The target is a SixA phosphatase family protein from an unclassified Rhizobium, possibly a single domain of it. Its binding site consists mostly of loops, where aromatic rings and prolines lie among charged side chains.

Target sequence: MTPPQSQFFRLFLLRHANAAWPEPGGRDFDRALDRKGQADIRDVAIRAYAAGYQPERIVASPARRCKETAQAILDVFGPMAAEFDDTLYDQGPEAYCRLIDRHSADSNVLIVGHNPMIEALAAQFVAEQPGELAFGYPTAGLLIVDFQRPVRLERGAATAVDMIAPL

The starting design is a helical minibinder of 84 residues: MALPYEYWKRFTPKEQAFLEDLINEIQHILQKFRRNPELSAAARRELERLRRKFLRYRATGDITGLLEVLGEVERLAARVYGVF

The predicted pose of the binder on its target:
Amino acid sequence: MTPPQSQFFRLFLLRHANAAWPEPGGRDFDRALDRKGQADIRDVAIRAYAAGYQPERIVASPARRCKETAQAILDVFGPMAAEFDDTLYDQGPEAYCRLIDRHSADSNVLIVGHNPMIEALAAQFVAEQPGELAFGYPTAGLLIVDFQRPVRLERGAATAVDMIAPL
Amino acid sequence: MALPYEYWKRFTPKEQAFLEDLINEIQHILQKFRRNPELSAAARRELERLRRKFLRYRATGDITGLLEVLGEVERLAARVYGVF
């Protein structure tokens, strides 16, 4: 369920799904989802879709595991605006905040990224952590939060709407 | 408590991948345990102790501590399911 657009900005925060260990000589950037990761993100996407959530834009790290995670979202939800942002791979949590700020006038954005950055953002934005985060932010975990307008990316500024994580 | 980005970036890519994999394995096992409705009160108390230990070692990137937690989780599984 989406709140009225004029009152809230919705952030979908998605940690990439589980990835295979790199082959000898392989780059971290090129690590693919493993079979567990593929199954997990399909399940999470289906449950998010069934719950009625409607992301309108994806911004993902260009790392292969994030591209494949984003593709699983697209496969379930259908086409939407999608783009890649290198800084989600090679910079810290401040890069994610800059990205969120750029989209904070929109009704929502879905970000596919990496720990520890994804987990740090969740801990910063949400004072009352969902139980699914009791042991940290899981792979393929989709946290949905709302910011009241005007959007401020400060401690405790968001309310958790849902946390959809692999079973 | 998330592992601070400034600590994370000091690890080599190989160390980062190992640490991430170890953390993910522990997380996954503990979450499945927590979802088990048939856990005894003693097992639930042990799960909470292991949760606190895990979060502390994860916050500092303490691989030795994390390996200890993994071993303890495996021993808990043996007690709960009778596996040996």

All structures here are computed, so every effect on binding is a prediction and not a measurement. Each mutant carries replacements in the binder and is compared with the running best, initially the starting design.

## Positions 8 and 27

In binder helix 1, Trp8 rests against target Pro116. In helix 2, Gln27 lies along target Phe135 and Gly136 and hydrogen-bonds to the Phe135 backbone. What does W8Y/Q27I do?

The mutant is predicted to bind much more weakly. It has no reliable placement on the target, and the two effects cannot be separated here.

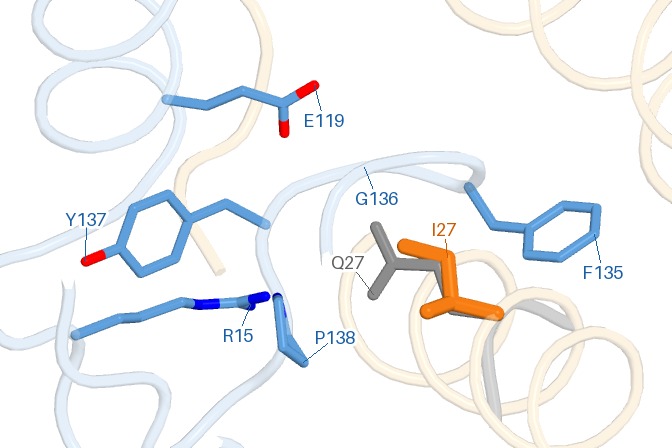
Q27I, overlaid on the earlier design's pose near target Phe135 and Gly136, with the old side chain gray, the new one orange and target residues blue. The close-ups each come from a single predicted structure, whose polar contacts are dashed; the text counts only contacts that most of the models share.

## Position 8 alone

What if W8Y comes alone, changing only the ring that meets target Pro116?

This too is expected to be a much weaker binder, with no dependable bound arrangement. The smaller, more polar tyrosine may fill the space poorly in this particular design, though no contacts are available to confirm it.

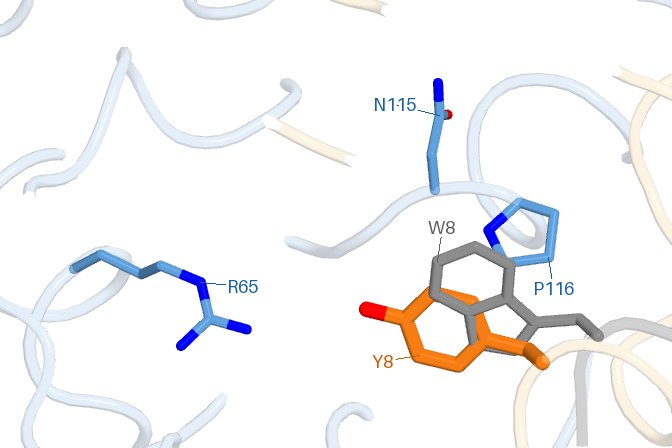
W8Y beside target Asn115 and Pro116.

## Position 13

Binder Pro13, early in helix 2, makes no lasting contact with the target. Does P13E matter?

Predicted binding is much weaker, and the binder's placement becomes uncertain. Contacts do not explain this. Perhaps proline's rigidity helps set the start of the helix, or the added charge is unwelcome.

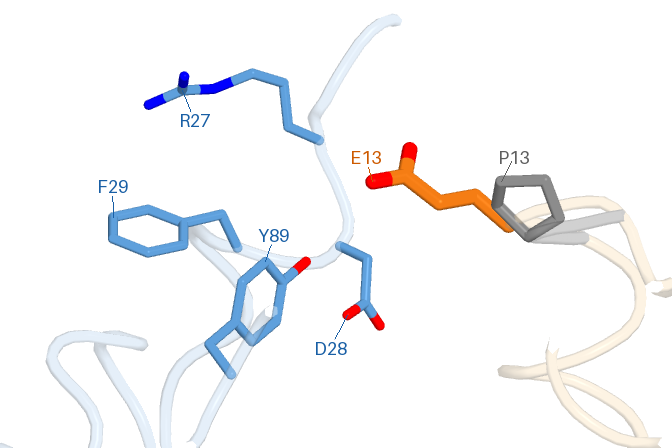
P13E with target Arg27, Asp28, Phe29 and Tyr89.

## Position 17

Ala17, on binder helix 2, touches target Trp21. How does the larger side chain of A17I fare?

The mutant is predicted to bind more tightly and becomes the running best. Ile17 keeps the Trp21 contact and also reaches target Pro22, Asp28 and Arg31. Its branched hydrocarbon probably covers surface that a methyl group leaves open.

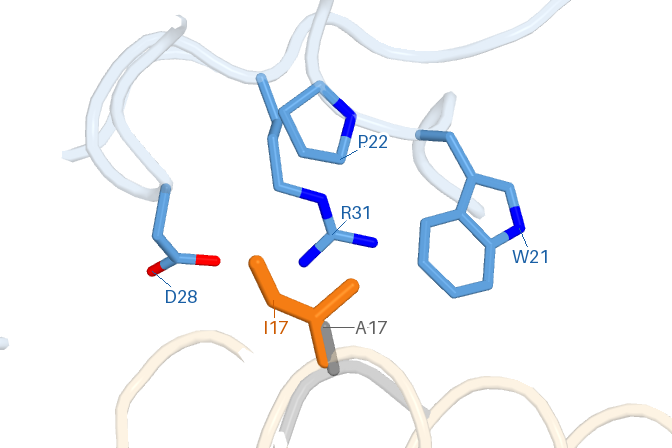
A17I among target Trp21, Pro22, Asp28 and Arg31.

## Positions 26, 27 and 34

Along binder helix 2, Ile26 has no regular partner, Gln27 bonds to the backbone of target Phe135, and Arg34 touches Phe135 while bonding to the backbone of target Gly131. What follows from I26A/Q27N/R34W?

A much weaker binder is expected. Asn27 keeps its backbone bond, but Trp34 loses the Gly131 bond and leans on target Ala134 and Phe135. Binder Asp21 and Arg35 also let go of target Trp21 and Leu167, respectively. These losses may outweigh a new bond from binder Arg58 to the Phe135 backbone.

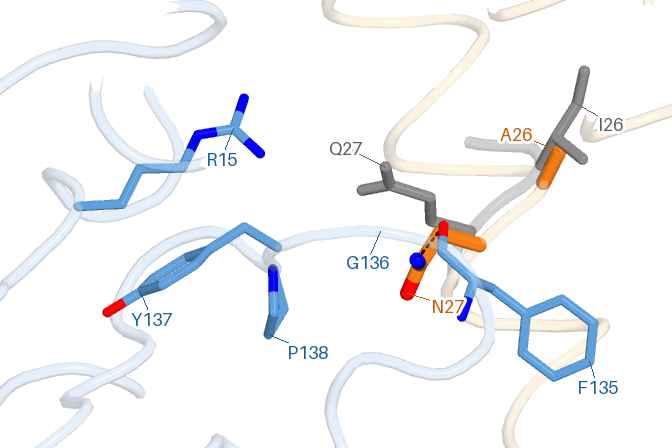
Q27N and I26A near target Phe135, Gly136 and Pro138.

## Positions 1, 27 and 31

Binder Met1 has no persistent target contact, while Gln27 and Gln31 both touch target Phe135 and bond to the target backbone, at Phe135 and Glu132 respectively. Where does M1G/Q27N/Q31L lead?

It is predicted to bind much more weakly. Asn27 bonds to the backbone of target Phe135 and Gly136, Leu31 meets Glu132 without a hydrogen bond, and binder Glu20 gains a bond to target His16. New hydrogen bonds evidently do not guarantee improvement, and no single cause stands out.

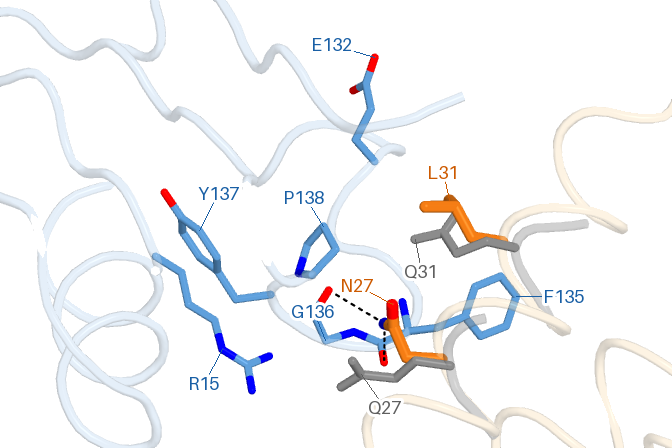
Q27N and Q31L with target Glu132, Phe135 and Pro138.

## Position 27 alone

Binder Gln27 both lies against the target's Phe135 loop and bonds to its backbone. What happens with Q27I alone?

The mutant is expected to be a weaker binder. Ile27 still touches target Phe135 and Gly136, but its side chain cannot hydrogen-bond, and binder Leu47 loses contact with Phe135. Glutamine's combination of reach and a polar tip seems to suit this spot.

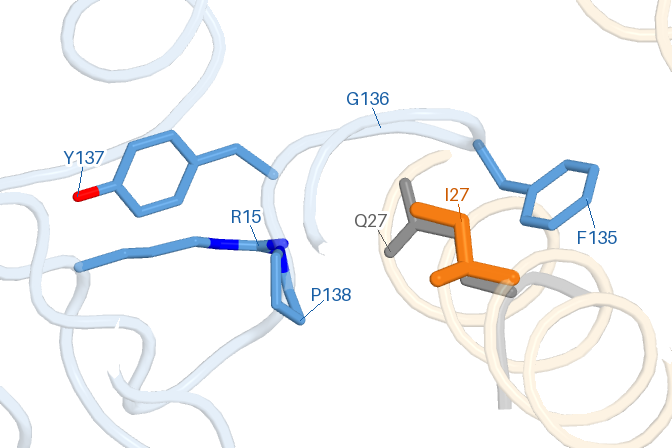
Q27I beside target Phe135 and Gly136.

## Positions 5, 30 and 60

Tyr5, in binder helix 1, lies over target Gln91, Gly92, Pro93, Pro116 and Met117. Binder Leu30 touches target Phe135, and Thr60, in helix 3, has no regular partner. What comes of Y5W/L30A/T60R?

This mutant is predicted to bind more tightly, and all three replacements join the running best. Trp5 adds target Asp90 and gives up Pro116, Ala30 still meets Phe135, and Arg60 stays out of the interface. Binder Arg51 trades its backbone bond to target Ala134 for simple contact. A broader ring at 5 or less bulk at 30 could help, but neither is isolated.

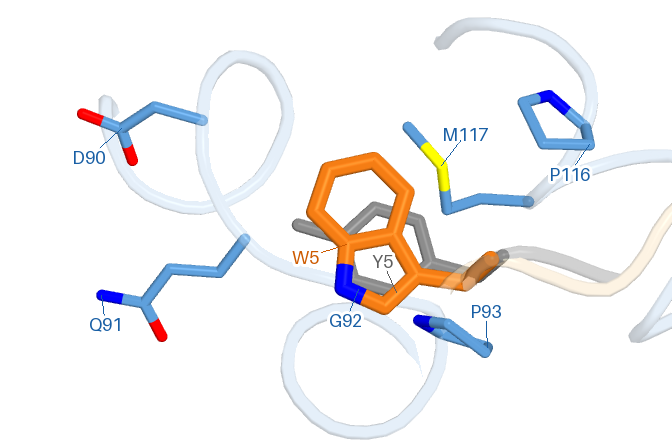
Y5W against target Asp90, Gln91, Gly92, Pro93 and Met117.

## Positions 2, 30 and 34

Binder Ala2, in the opening loop, touches target Glu119. Binder Ala30 meets target Phe135, and Arg34 bonds to the backbone of target Gly131. How does A2G/A30I/R34M turn out?

Binding is predicted to be much weaker, with no trustworthy arrangement to inspect. Crowding at 30 and the loss of arginine's hydrogen-bonding tip are both plausible causes.

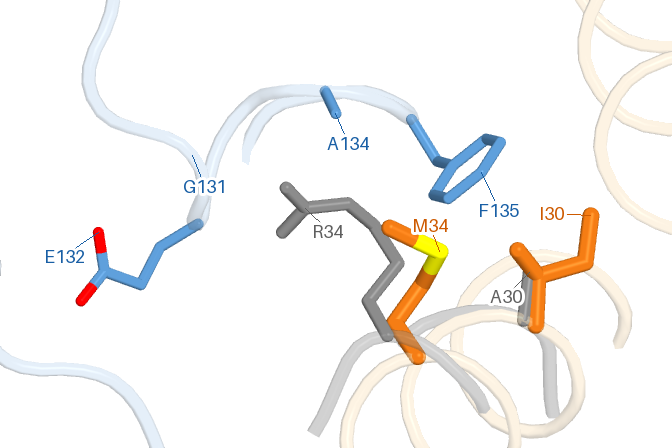
R34M and A30I near target Gly131, Ala134 and Phe135.

## Position 51

From binder helix 3, Arg51 lies against target Ala134 and Phe135. What does the charge reversal R51E do beside these uncharged residues?

The result is expected to be a much weaker binder. Glu51 retains only Phe135, and binder Gln31 loses its packing against target Glu132. Glutamate may be too short to cover this loop, and its charge may suit a loop carrying Glu132 poorly.

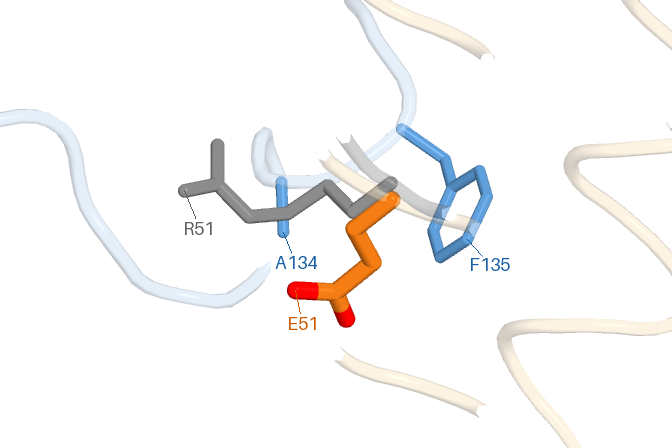
R51E beside target Ala134 and Phe135.

## Positions 34 and 51

Binder Arg34 bonds to the backbone of target Gly131, while Arg51 covers target Ala134 and Phe135. What should we expect from R34K/R51H?

The mutant is predicted to bind much more weakly. Lys34 only grazes Gly131 and Ala134, although His51 keeps the old contacts and bonds to the Ala134 backbone. The lost Gly131 bond is a likely contributor, but histidine may share the blame.

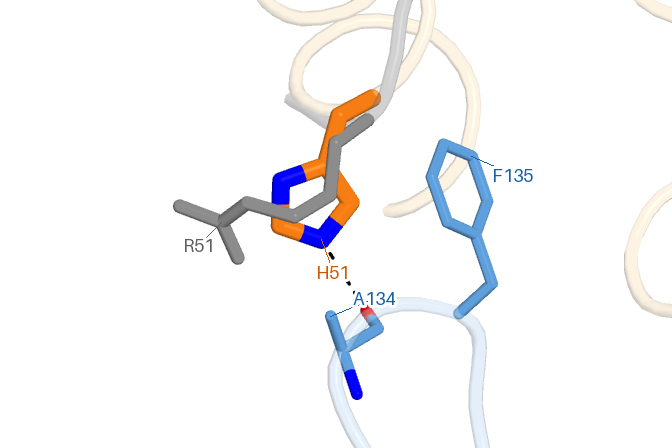
R51H with target Ala134 and Phe135.

## Positions 24, 51 and 54

Asn24, midway along binder helix 2, hydrogen-bonds to target Arg15, and binder Arg51 and Phe54 both touch target Phe135. What does N24R/R51M/F54L bring?

Much weaker binding is predicted, and the mutant cannot be placed with confidence. An arginine facing Arg15 could repel it, and the other replacements may loosen the fit around Phe135.

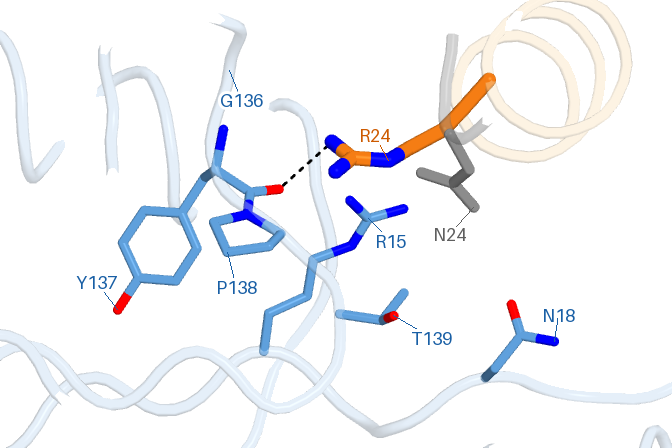
N24R near target Arg15, Asn18 and Thr139.

## Position 30 alone

Binder Ala30 offers target Phe135 just a methyl group. How does the longer, flexible side chain of A30M compare?

It is expected to make a weaker binder. Met30 still touches Phe135, while its neighbors adjust: binder Gln31 shifts its packing from target Glu132 to Phe135, and Arg51 regains its bond to target Ala134. The contacts give no clear cause, though a small residue may let the loop settle more comfortably.

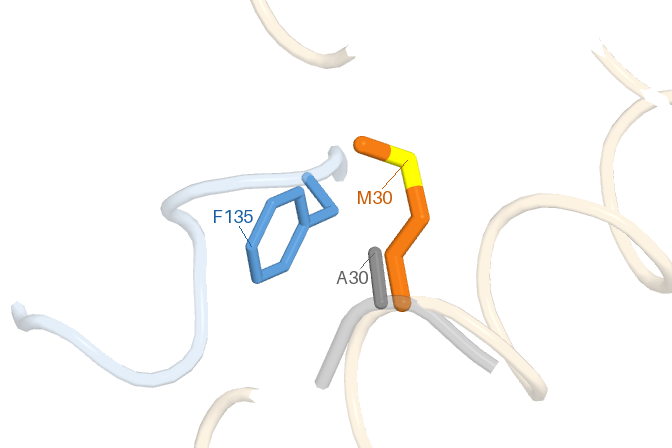
A30M next to target Phe135.

## Positions 20, 30 and 54

Glu20, on binder helix 2, forms salt bridges with target Arg15 and Arg31, while binder Ala30 and Phe54 meet target Phe135. What is the effect of E20D/A30D/F54L?

The mutant is predicted to bind much more weakly, and it docks differently. Asp20 keeps Arg15, loses Arg31 and bonds to target Asn115, close to the like charge of target Glu119. Neither Asp30 nor Leu54 holds a steady contact. Both repulsion and a less covered Phe135 probably contribute.

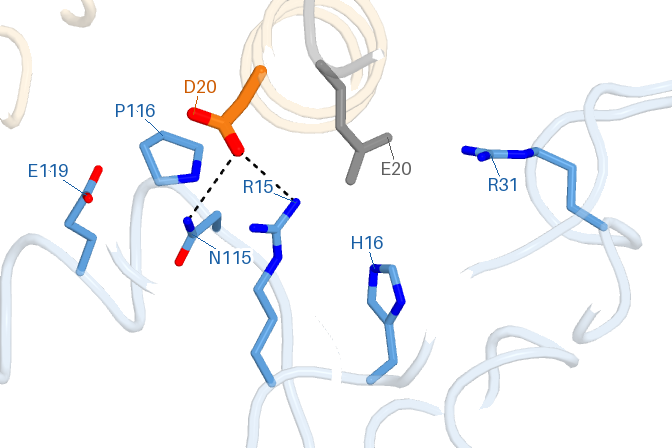
E20D among target Arg15, Arg31, Asn115 and Glu119.

## Positions 8, 17 and 30

Binder Trp8 touches target Pro116, Ile17 spans target Trp21, Pro22 and Arg31, and Ala30 meets target Phe135. How does W8F/I17Q/A30L fare?

A much weaker binder is predicted. Phe8 and Leu30 keep their partners, but Gln17 loses Trp21. Binder Asp21 takes over the Arg31 salt bridge from Glu20, and Gln27 loses its bond to the Phe135 backbone. The cost may be spread over several of these changes.

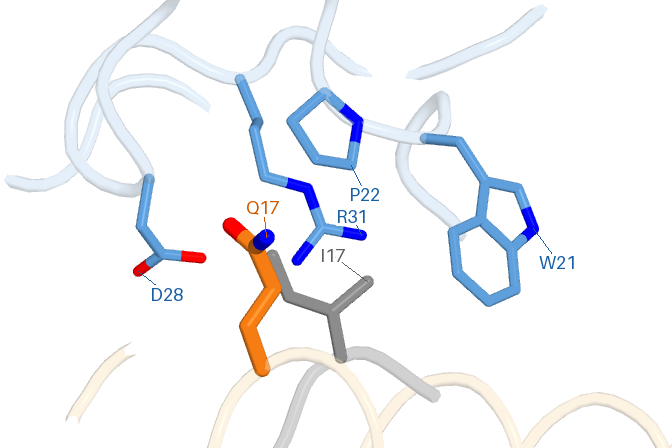
I17Q with target Trp21, Pro22 and Arg31.

## Positions 20 and 54

Binder Glu20 bridges target Arg15 and Arg31, and Phe54 rests against target Phe135. What does E20D/F54M do with Ala30 left in place?

Again the mutant is predicted to bind much more weakly. Met54 still touches Phe135, but Asp20 pairs only with Arg15. Aspartate, one carbon shorter, apparently cannot span the arginines, although losing the ring at 54 may matter too.

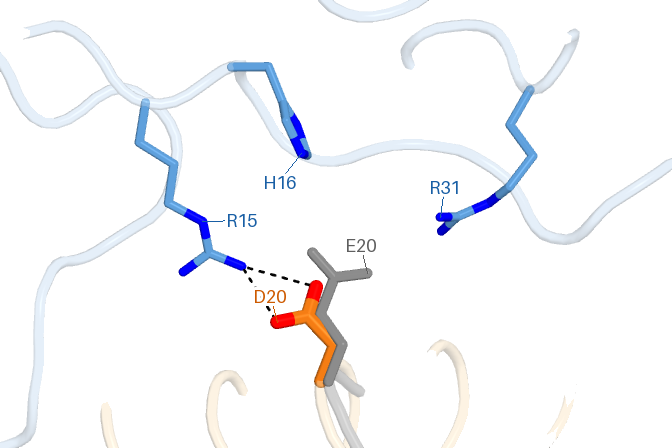
E20D near target Arg15, His16 and Arg31.

## Position 34 alone

Binder Arg34 bonds to the backbone of target Gly131. What happens when R34K keeps the charge but changes the tip?

The mutant is expected to be a weaker binder. Lys34 touches Gly131 without bonding to it, and binder Gln31 loses its packing against target Glu132. In this arrangement, arginine's reach and geometry seem to supply something that charge alone does not.

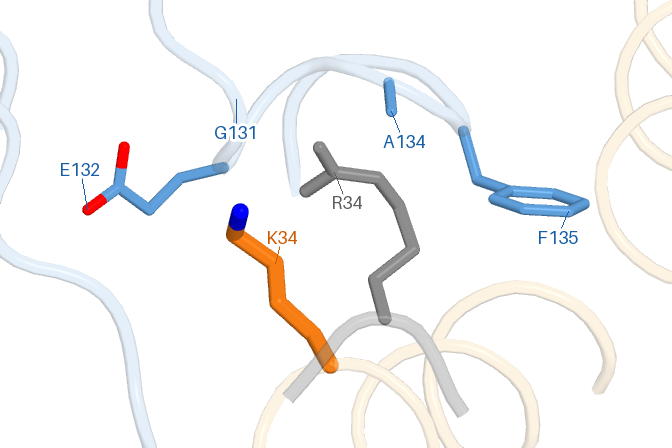
R34K beside target Gly131 and Glu132.

## Positions 8 and 31

Binder Trp8 rests on target Pro116, and Gln31 lies against target Glu132 and bonds to its backbone. What does W8Y/Q31L do?

It is predicted to bind more tightly and becomes the running best. The binder shifts: Tyr8 has no lasting contact, while Leu31 nestles among target Glu132, Pro138 and Ala165. Binder Trp5 leaves target Gln91 and Gly92 for Pro116, and Ala2 leaves target Glu119. Target Trp21 gains a contact from binder Lys14 and a hydrogen bond from binder Asp21.

Leucine plausibly suits this largely nonpolar patch, and Trp5 may take over the former job of Trp8. Neither replacement earns the credit alone, and both appear earlier in mutants predicted to bind much more weakly, so context seems to matter.

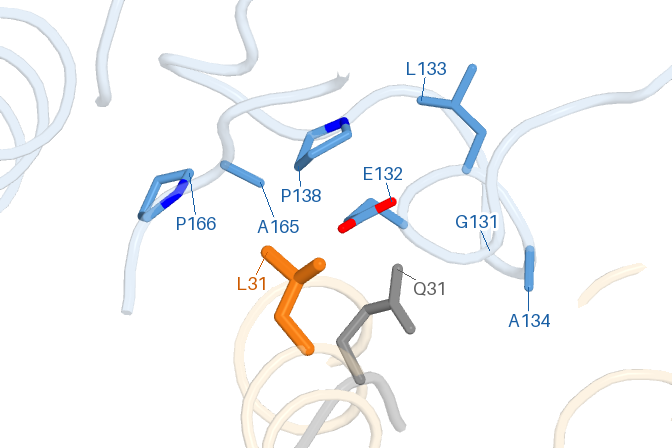
Q31L among target Glu132, Pro138 and Ala165.

## What the target wants

The overall best design carries Y5W/W8Y/A17I/L30A/Q31L/T60R. Its interface is modeled with confidence, and it is expected to be a much stronger binder than the start.

Final sequence: MALPWEYYKRFTPKEQIFLEDLINEIQHIALKFRRNPELSAAARRELERLRRKFLRYRARGDITGLLEVLGEVERLAARVYGVF

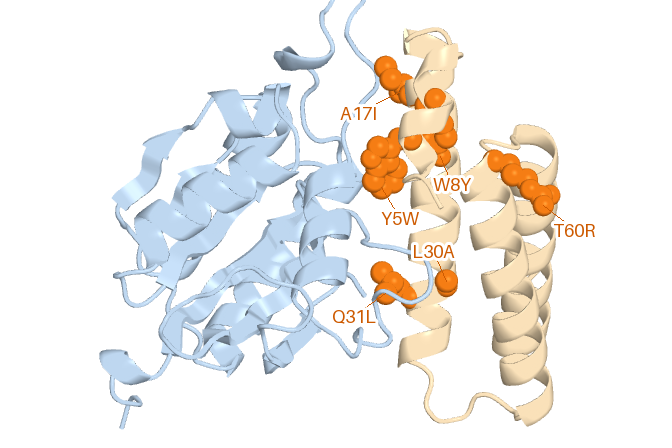
The whole final complex, with the target pale blue, the binder pale orange and side chains that differ from the start as orange spheres.

The predictions favor surrounding target Phe135 with binder Ile26, Leu47, Phe54, the long side chain of Arg51 and a small Ala30, while Gln27 bonds to its backbone. They also favor a branched hydrophobic residue at 17 against target Trp21 and Pro22. In the final combination, binder Leu31 covers target Pro138 and Ala165, and Trp5 covers target Pro116.

The favored polar contacts pair binder Glu20 with target Arg31, Asn24 with target Arg15, and Arg58 with target Glu119. Binder Asp21 bonds to target Trp21, His28 to target Lys36 and Thr139, and Arg35 to the backbone of target Pro166. Arginine is also preferred at binder position 34, although it is not among the final steady contacts.

The predictions disfavor isoleucine at 27, methionine at 30, lysine at 34 and glutamate at 13 or 51, each tested alone. Shortening binder Glu20 or Gln27 and replacing Phe54 also look unfavorable, though only combinations support this. Tyrosine at 8 is disfavored in the starting design yet present in the best, so each replacement is best judged together with its neighbors.